# Changing a nanobody against the RsbU N-terminal domain

The binder covered a helical surface on a Micrococcales phosphoserine phosphatase RsbU N-terminal domain-containing protein, where acidic side chains and arginines lay among small and nonpolar ones. All structures and binding effects here were computed, not measured in a laboratory.

Target: MSPHRPARLVVDDLTQDYRATLRRFLPRRDEAARESAYELGRHAFTGGISLLVMTRIHQNVAIEVLRETGPDDRVDVAERSGELLLEVLAAYDMSHRSVLEPRHDDRTP

Starting nanobody: QVQLQESGGGLVQPGGSLRLSCAASGSDLIIRIFGWYRQDPGKGRELVALIAKIGVPAYAGSVKGRFTISRDNAKNTVYLEMSSLKPEDTAVYYCNADVQISRTSLEDFWGQGTQVTVSS

In silico complex, binder last:
């Protein structure tokens, strides 16, 4: 564990920024929030946060929001939160592919 | 109460550059997301850029490569450096901030806007 390395990318700050992003997204599917979620996923991947940890962050934040959500809106909110999770997963998927199958142009000896 | 003060707007020739600033004031602020939006008359407000507290930015496709958002967390200030400006960038630019008010609650605030005009 490197306390002063990405100390600046602390799991707590990632969680709080993700929470803000999800809450911005949910009312209107804000395009800005959708793109921010993708970029948070890329940032988390680069910072060594496993997909399982990021997914747990999402789960915890989504449950927080659902507890605040009235019965009539819960299905919609759950659906929208899933959409945002897919953005994060896409970032991990694209980043994982780049690590496993780098383009030869970038790796030519 | 959180107040956002924008500055840096103005008139510029196509291809020129501007730097917008927005300072947030208030007690004990934790701003999770700063954003810049813009609005043409008769249209809705559109995303320009966002930046999370941990420094992760996001941009609209129309401005990628030309605009850079950054933030100074110590000053609670967000910046938008705009380069290669085009007439279609002409708009009122609004600062937006999502402020953390509890462990799980946010409240968003908007500035009054600053005019950017790119003369053709």
């Amino acid at each position: 564990m490197s306390p002063h390395r990405p100390a600046r990318l602390v799991v707590d700050d990632l969680t709080q920024d993700y929470r803000a992003t999800l809450r911005r997204f949910l009312p209107r599917r804000d395009e800005a929030a959708r793109e921010s979620a993708y970029e948070l996923g890329r940032h988390a991947f680069t910072g060594g946060i496993s997909l399982l940890v990021m997914t747990r962050i999402h789960q915890n934040v989504a449950i927080e929001v659902l507890r605040e959500t009235g019965p009539d809106d819960r299905v919609d909110v759950a659906e929208r939160s899933g959409e945002l999770l897919l953005e994060v997963l896409a970032a991990y998927d694209m980043s994982h592919r780049s690590v496993l199958e780098p383009r030869h142009d970038d790796r030519t000896p | 109460q959180v107040q956002l003060q924008e500055s840096g707007g103005g008139l510029v020739q196509p291809g020129g550059s501007l730097r917008l600033s927005c300072a947030a004031s208030g007690s004990d602020l934790i701003i999770r997301i700063f954003g810049w939006y813009r609005q043409d008359p008769g249209k809705g407000r559109e995303l320009v850029a966002l930046i999370a507290k941990i420094g992760v930015p996001a941009y609209a496709g129309s401005v990628k490569g030309r605009f850079t958002i950054s933030r100074d967390n110590a000053k609670n200030t967000v910046y938008l450096e705009m380069s290669s400006l085009k007439p279609e960038d002409t708009a009122v630019y609004y600062c937006n901030a999502d402020v953390q008010i509890s462990r799980t609650s946010l409240e968003d605030f908007w500035g009054q806007g600053t005019q950017v005009t790119v003369s053709s």

Numbering runs sequentially along each chain and follows no antibody scheme. Changes were made to the binder, always on the running best, and target residues are marked as such.

Design 1. R32K+Y59N+Q100T. In CDR1, R32 had formed salt bridges with target D13 and D17, hydrogen-bonded to the D13 backbone and lain against target Q16 and A20. Y59 (CDR2) had grazed target E35, and Q100 (CDR3) had hydrogen-bonded to target Q16. The predicted effect was strongly unfavorable for binding. No reliable pose emerged. Lysine kept the charge but may have failed to reproduce arginine's hydrogen bonds, although the other changes could also have been responsible.

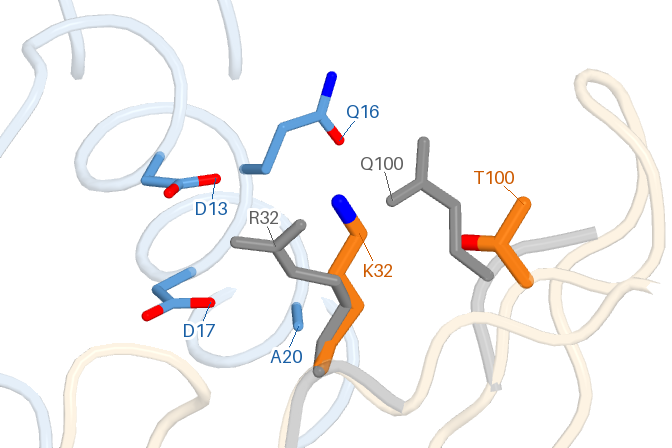
R32K+Q100T overlaid on the earlier pose near target D13, Q16, D17 and A20, with old side chains gray, new ones orange and target residues blue. Each close-up shows one of several predicted models, with close polar atoms joined by dashes; the discussion ignores those that don't recur across predictions.

Design 2. I54T+R103K. I54 (CDR2) had nestled against target D13, D17, L40 and H43, its backbone bonding to D17. R103 (CDR3) had paired with target E64 and made a backbone hydrogen bond to the like-charged target R19. Versus the running best, this design was predicted to bind far worse. Its placement was uncertain. Smaller, polar threonine may have filled isoleucine's site poorly.

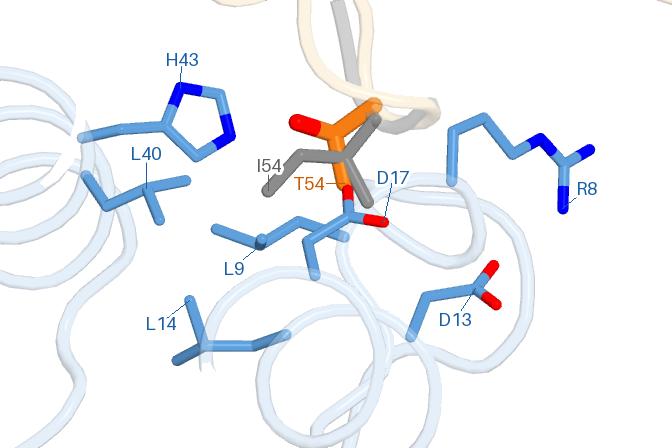
I54T overlaid on the earlier pose near target D13, D17, L40 and H43.

Design 3. D108E. This CDR3 aspartate had made no lasting contact with the target. The computed outcome for target engagement was a large improvement, and D108E joined the running best. Glutamate just reached target R24. An extra methylene plausibly brought negative charge closer to that arginine, but so faint a contact did not explain the size of the gain.

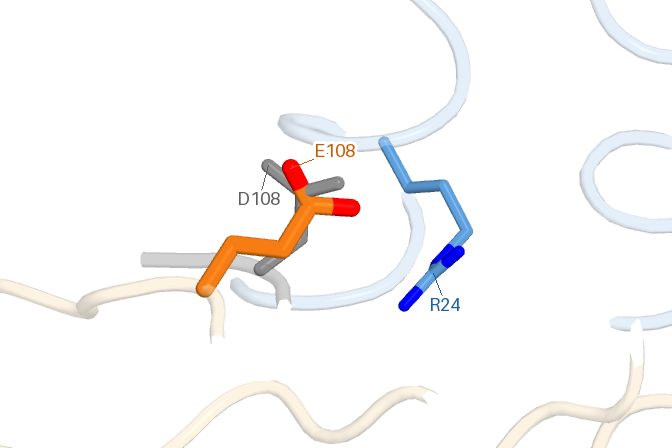
D108E beside target R24.

Design 4. A52L+I54T+Q100R. A52 (CDR2) had rested on target D17, I54 on target D13, D17, L40 and H43, and Q100 had hydrogen-bonded to target Q16. The modelled effect on binding, judged against the running best, was a large reduction. No dependable pose was found. I54T recurred as a suspect, though an added arginine could also have been unwelcome near target R19.

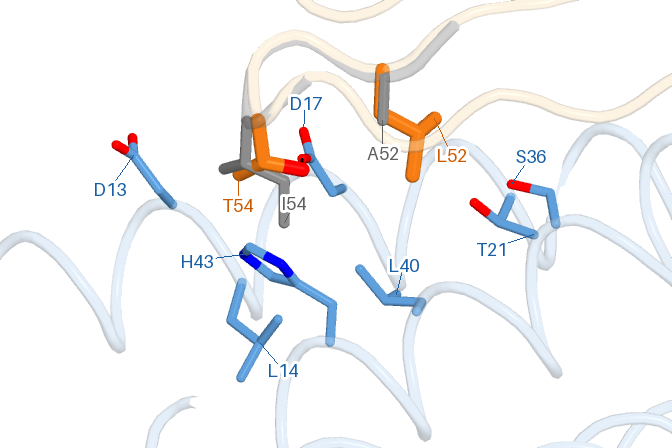
I54T+A52L near target D17, L40 and H43.

Design 5. D98Y+R103M. D98 (CDR3) had formed a salt bridge with target R24, while the R103 backbone now bonded to target Q16 and R19. Predicted binding worsened sharply, and the binder had no settled position. Tyrosine removed a charge partner of target R24 and added bulk, a plausible cost that could not be separated from that of R103M.

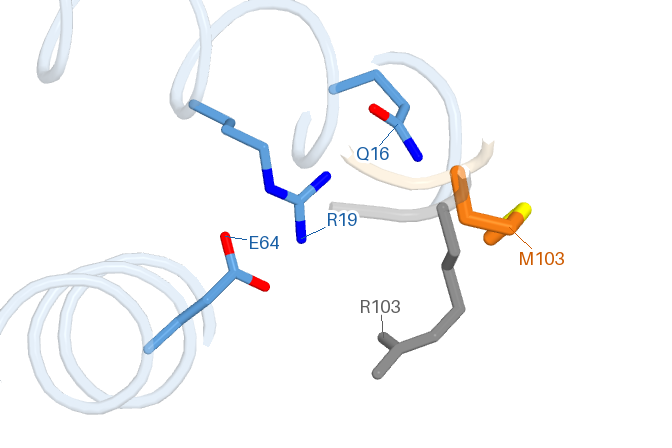
R103M near target Q16, R19 and E64.

Design 6. K53F+I54T+P57T. In CDR2, the backbones of K53 and I54 had both bonded to target D17, the I54 side chain had lain against target L40 and H43, and P57 had skimmed target E39. The computed effect was strongly unfavorable for binding. The complex could not be modelled reliably. Losing a positive charge, a nonpolar contact and a rigid proline together may have unsettled the loop.

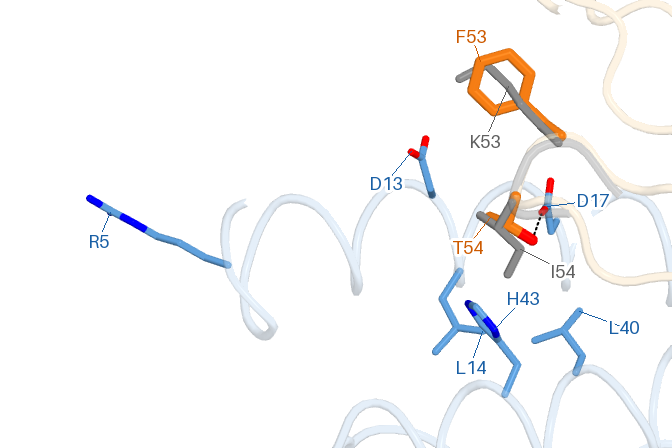
I54T+K53F near target D13, D17, L40 and H43.

Design 7. Y59D. The tyrosine had only brushed target E35. Versus the running best, Y59D was expected to bind worse. Aspartate made no steady contact. Binder K64 lost its salt bridge to target E35, and V56 left target E39 and L40, although A52 gained target L40 and I54 gained target L14. Repulsion between the new carboxylate and target E35 probably shifted this edge of the interface.

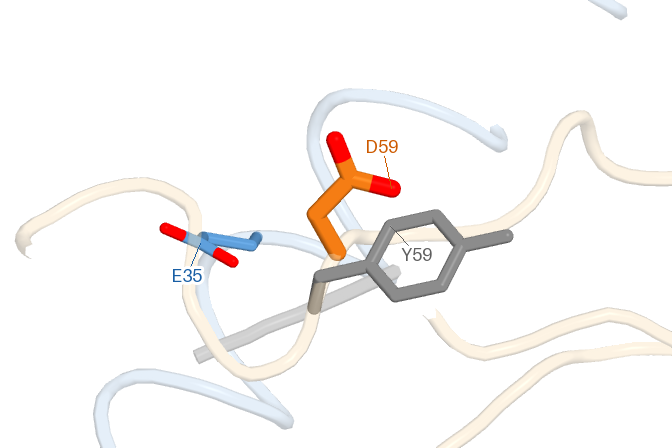
Y59D beside target E35.

Design 8. N96E+R103W. N96 (CDR3) had hydrogen-bonded to target R24, and the R103 backbone to target Q16 and R19. The predicted outcome for engagement was a large loss, with no trustworthy pose. Glutamate might have crowded the acids already around target R24, or tryptophan might have been too bulky for its loop.

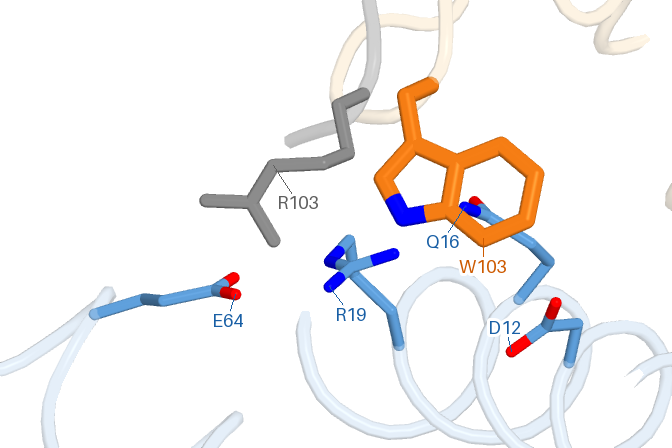
R103W near target Q16, R19 and E64.

Design 9. R32T+L106Q. R32 had bridged target D13 and D17, and L106 (CDR3) had covered target A20. Judged against the running best, the modelled effect on binding was a large reduction. T32 still touched target Q16 and A20 but bonded to neither aspartate. Q106 lay against target A20 and R23. New hydrogen bonds ran from K53 to target Q16 and from the T104 backbone to target R23, while R103 lost its bond to target Q16. Likely costs were the missing polar contacts at 32 and an amide placed over alanine's methyl group.

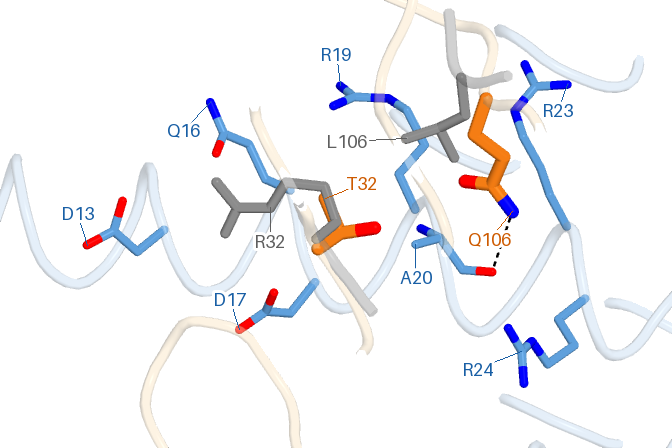
R32T+L106Q near target D13, D17, A20 and R23.

Design 10. R32L+L106I. R32 had paired with target D13 and D17, and L106 had sat on target A20. Computed binding worsened greatly, and no pose was convincing. Leucine could offer the aspartates no side-chain hydrogen bond, and isoleucine's different branching may have added to the cost.

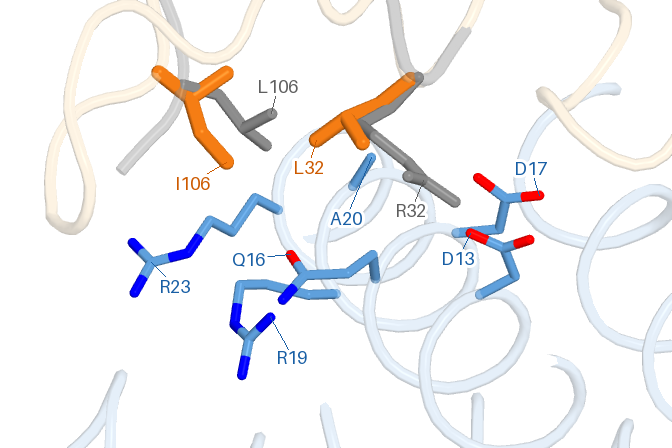
R32L+L106I overlaid on the earlier pose near target D13, D17 and A20.

Design 11. Y59R+R103D. Y59 had grazed target E35, and R103 had bonded through its backbone to target Q16 and R19. The predicted effect was favorable for binding, and both changes were carried forward. R59 lightly touched target A32 and E35, and D103 kept both backbone bonds. L106 gained target R19, while L50 traded target R24 for S36. Each new charge opposed a nearby target charge, at E35 and R19 respectively, so either or both may have helped.

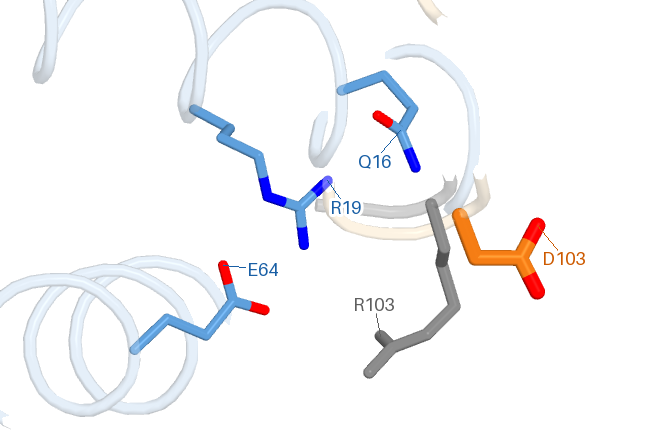
R103D near target Q16, R19 and E64.

Design 12. A52L+K53R. A52 had touched target D17, to which the K53 backbone had also bonded. Versus the running best, the pair was predicted to bind better and was kept. L52 now spanned target D17 and L40, and R53 preserved the backbone bond. I33, L47 and L50 lost contact with target T21, D30 and A33, respectively. Leucine's longer nonpolar reach was a plausible source of the gain, though it was not isolated. The result also made A52L a less likely culprit in design 4.

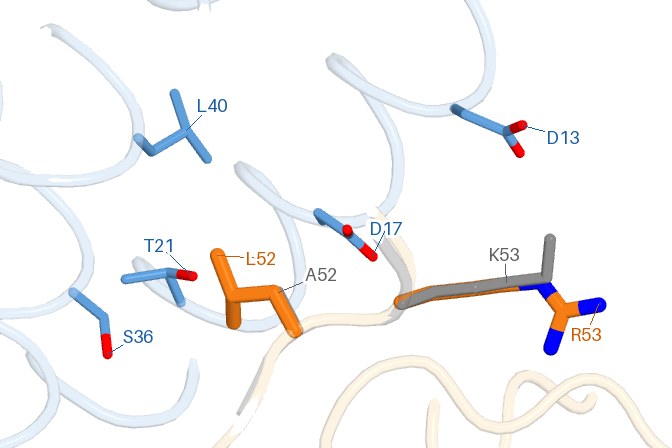
A52L+K53R near target D13, D17 and L40.

Design 13. L50T+A58I+R59H. In CDR2, L50 had lain against target R24 and A32, A58 against target E35, and R59 had skimmed that same glutamate. The modelled outcome for engagement was an improvement, and all three changes entered the running best. I58 spread across target A32, E35 and E39, while T50 and H59 only brushed target S36 and E35, respectively. E108 gained a salt bridge to target R24, and I54 lost target L40. Broader packing at 58 may have helped, as may the room left around target R24.

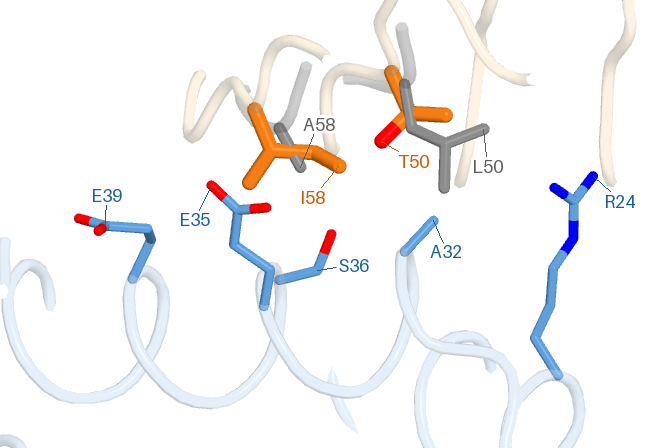
A58I+L50T near target R24, A32, E35, S36 and E39.

Design 14. R32N. The arginine had retained its salt bridges to target D13 and D17. The computed effect on binding was about neutral, and the running best kept R32. N32 lay against target Q16 and A20 and hydrogen-bonded to target D17. V56 lost target L40, while Q100 and D103 lost contacts with target Q16. The salt bridges thus appeared dispensable in this background, perhaps because a well-placed hydrogen bond sufficed. The earlier lysine, threonine and leucine variants had all carried other changes, so their losses could not be pinned on position 32.

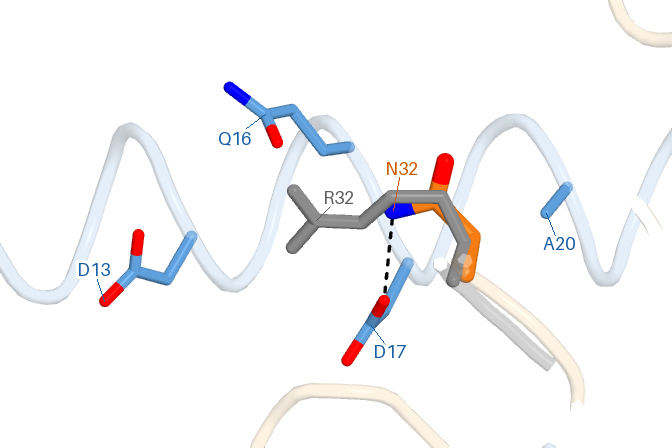
R32N near target D13, Q16, D17 and A20.

Design 15. I33W+I58S+H59K. I33 (CDR1) had touched target A20 and R24, I58 had covered target A32, E35 and E39, and H59 had grazed target E35. Predicted binding worsened. W33 reached target R24, A32, A33 and S36. S58 contacted only target E35, adding a hydrogen bond, and K59 barely reached it. T50 and Q100 gained hydrogen bonds to target S36 and Q16, and L106 gained target R19. However, framework Y37 lost its bond to target R24, and K64 its bridge to target E35. Tryptophan may have displaced these partners, while serine gave up packing.

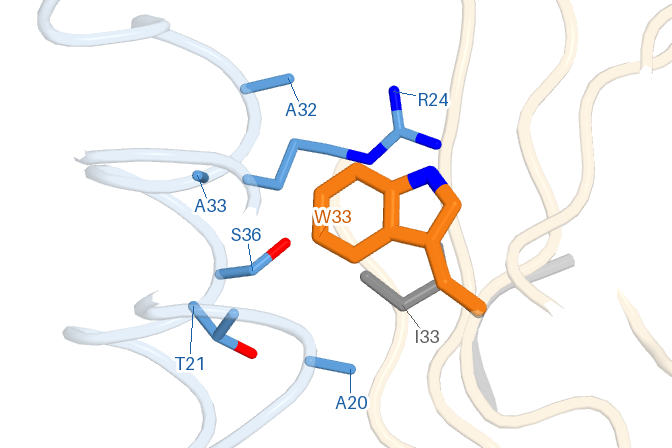
I33W near target A20, R24, A32, A33 and S36.

Design 16. L52Y+I54T. L52 had spanned target D17 and L40, and I54 had rested on target D13, D17 and H43. The predicted effect was strongly unfavorable for binding, and no credible pose remained. Tyrosine may have overfilled leucine's space. Every design containing I54T had lost its pose, which implicated threonine, although it was never tried alone.

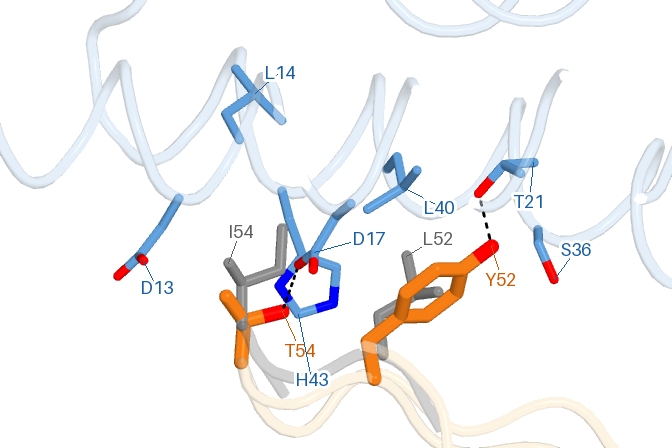
I54T+L52Y near target D17, L40 and H43.

Design 13 was the overall best, with a confidently modelled interface and predicted binding far better than at the start. It carried L50T+A52L+K53R+A58I+Y59H+R103D+D108E.

Final nanobody: QVQLQESGGGLVQPGGSLRLSCAASGSDLIIRIFGWYRQDPGKGRELVATILRIGVPIHAGSVKGRFTISRDNAKNTVYLEMSSLKPEDTAVYYCNADVQISDTSLEEFWGQGTQVTVSS

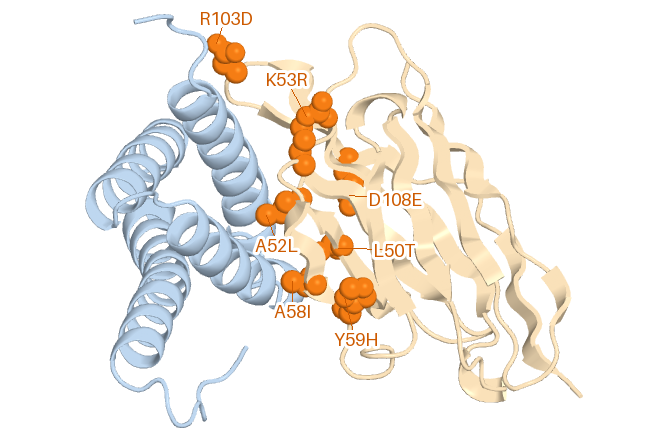
The final complex, with the target pale blue, the binder pale orange and side chains differing from the start as orange spheres.

For this target, the predictions favored surrounding its R24 with hydrogen-bond partners (binder Y37 and N96) and acids (D98 and E108), with D108E the only gain traced to a single change. Target D17 took backbone bonds from binder 53 and 54, plus arginine or asparagine at 32. Medium-sized aliphatic side chains suited the remaining surface: I33 and L106 over target A20, L52, I54 and V56 around target L40 and H43, and I58 across target A32, E35 and E39. Binder 103 bonded through its backbone and accepted aspartate near target R19, while K64 paired with target E35. The predictions disfavored aspartate at binder 59 and, less certainly because other changes came with them, threonine at 54, serine at 58 and bulky aromatics at 33, 52, 53, 98 or 103.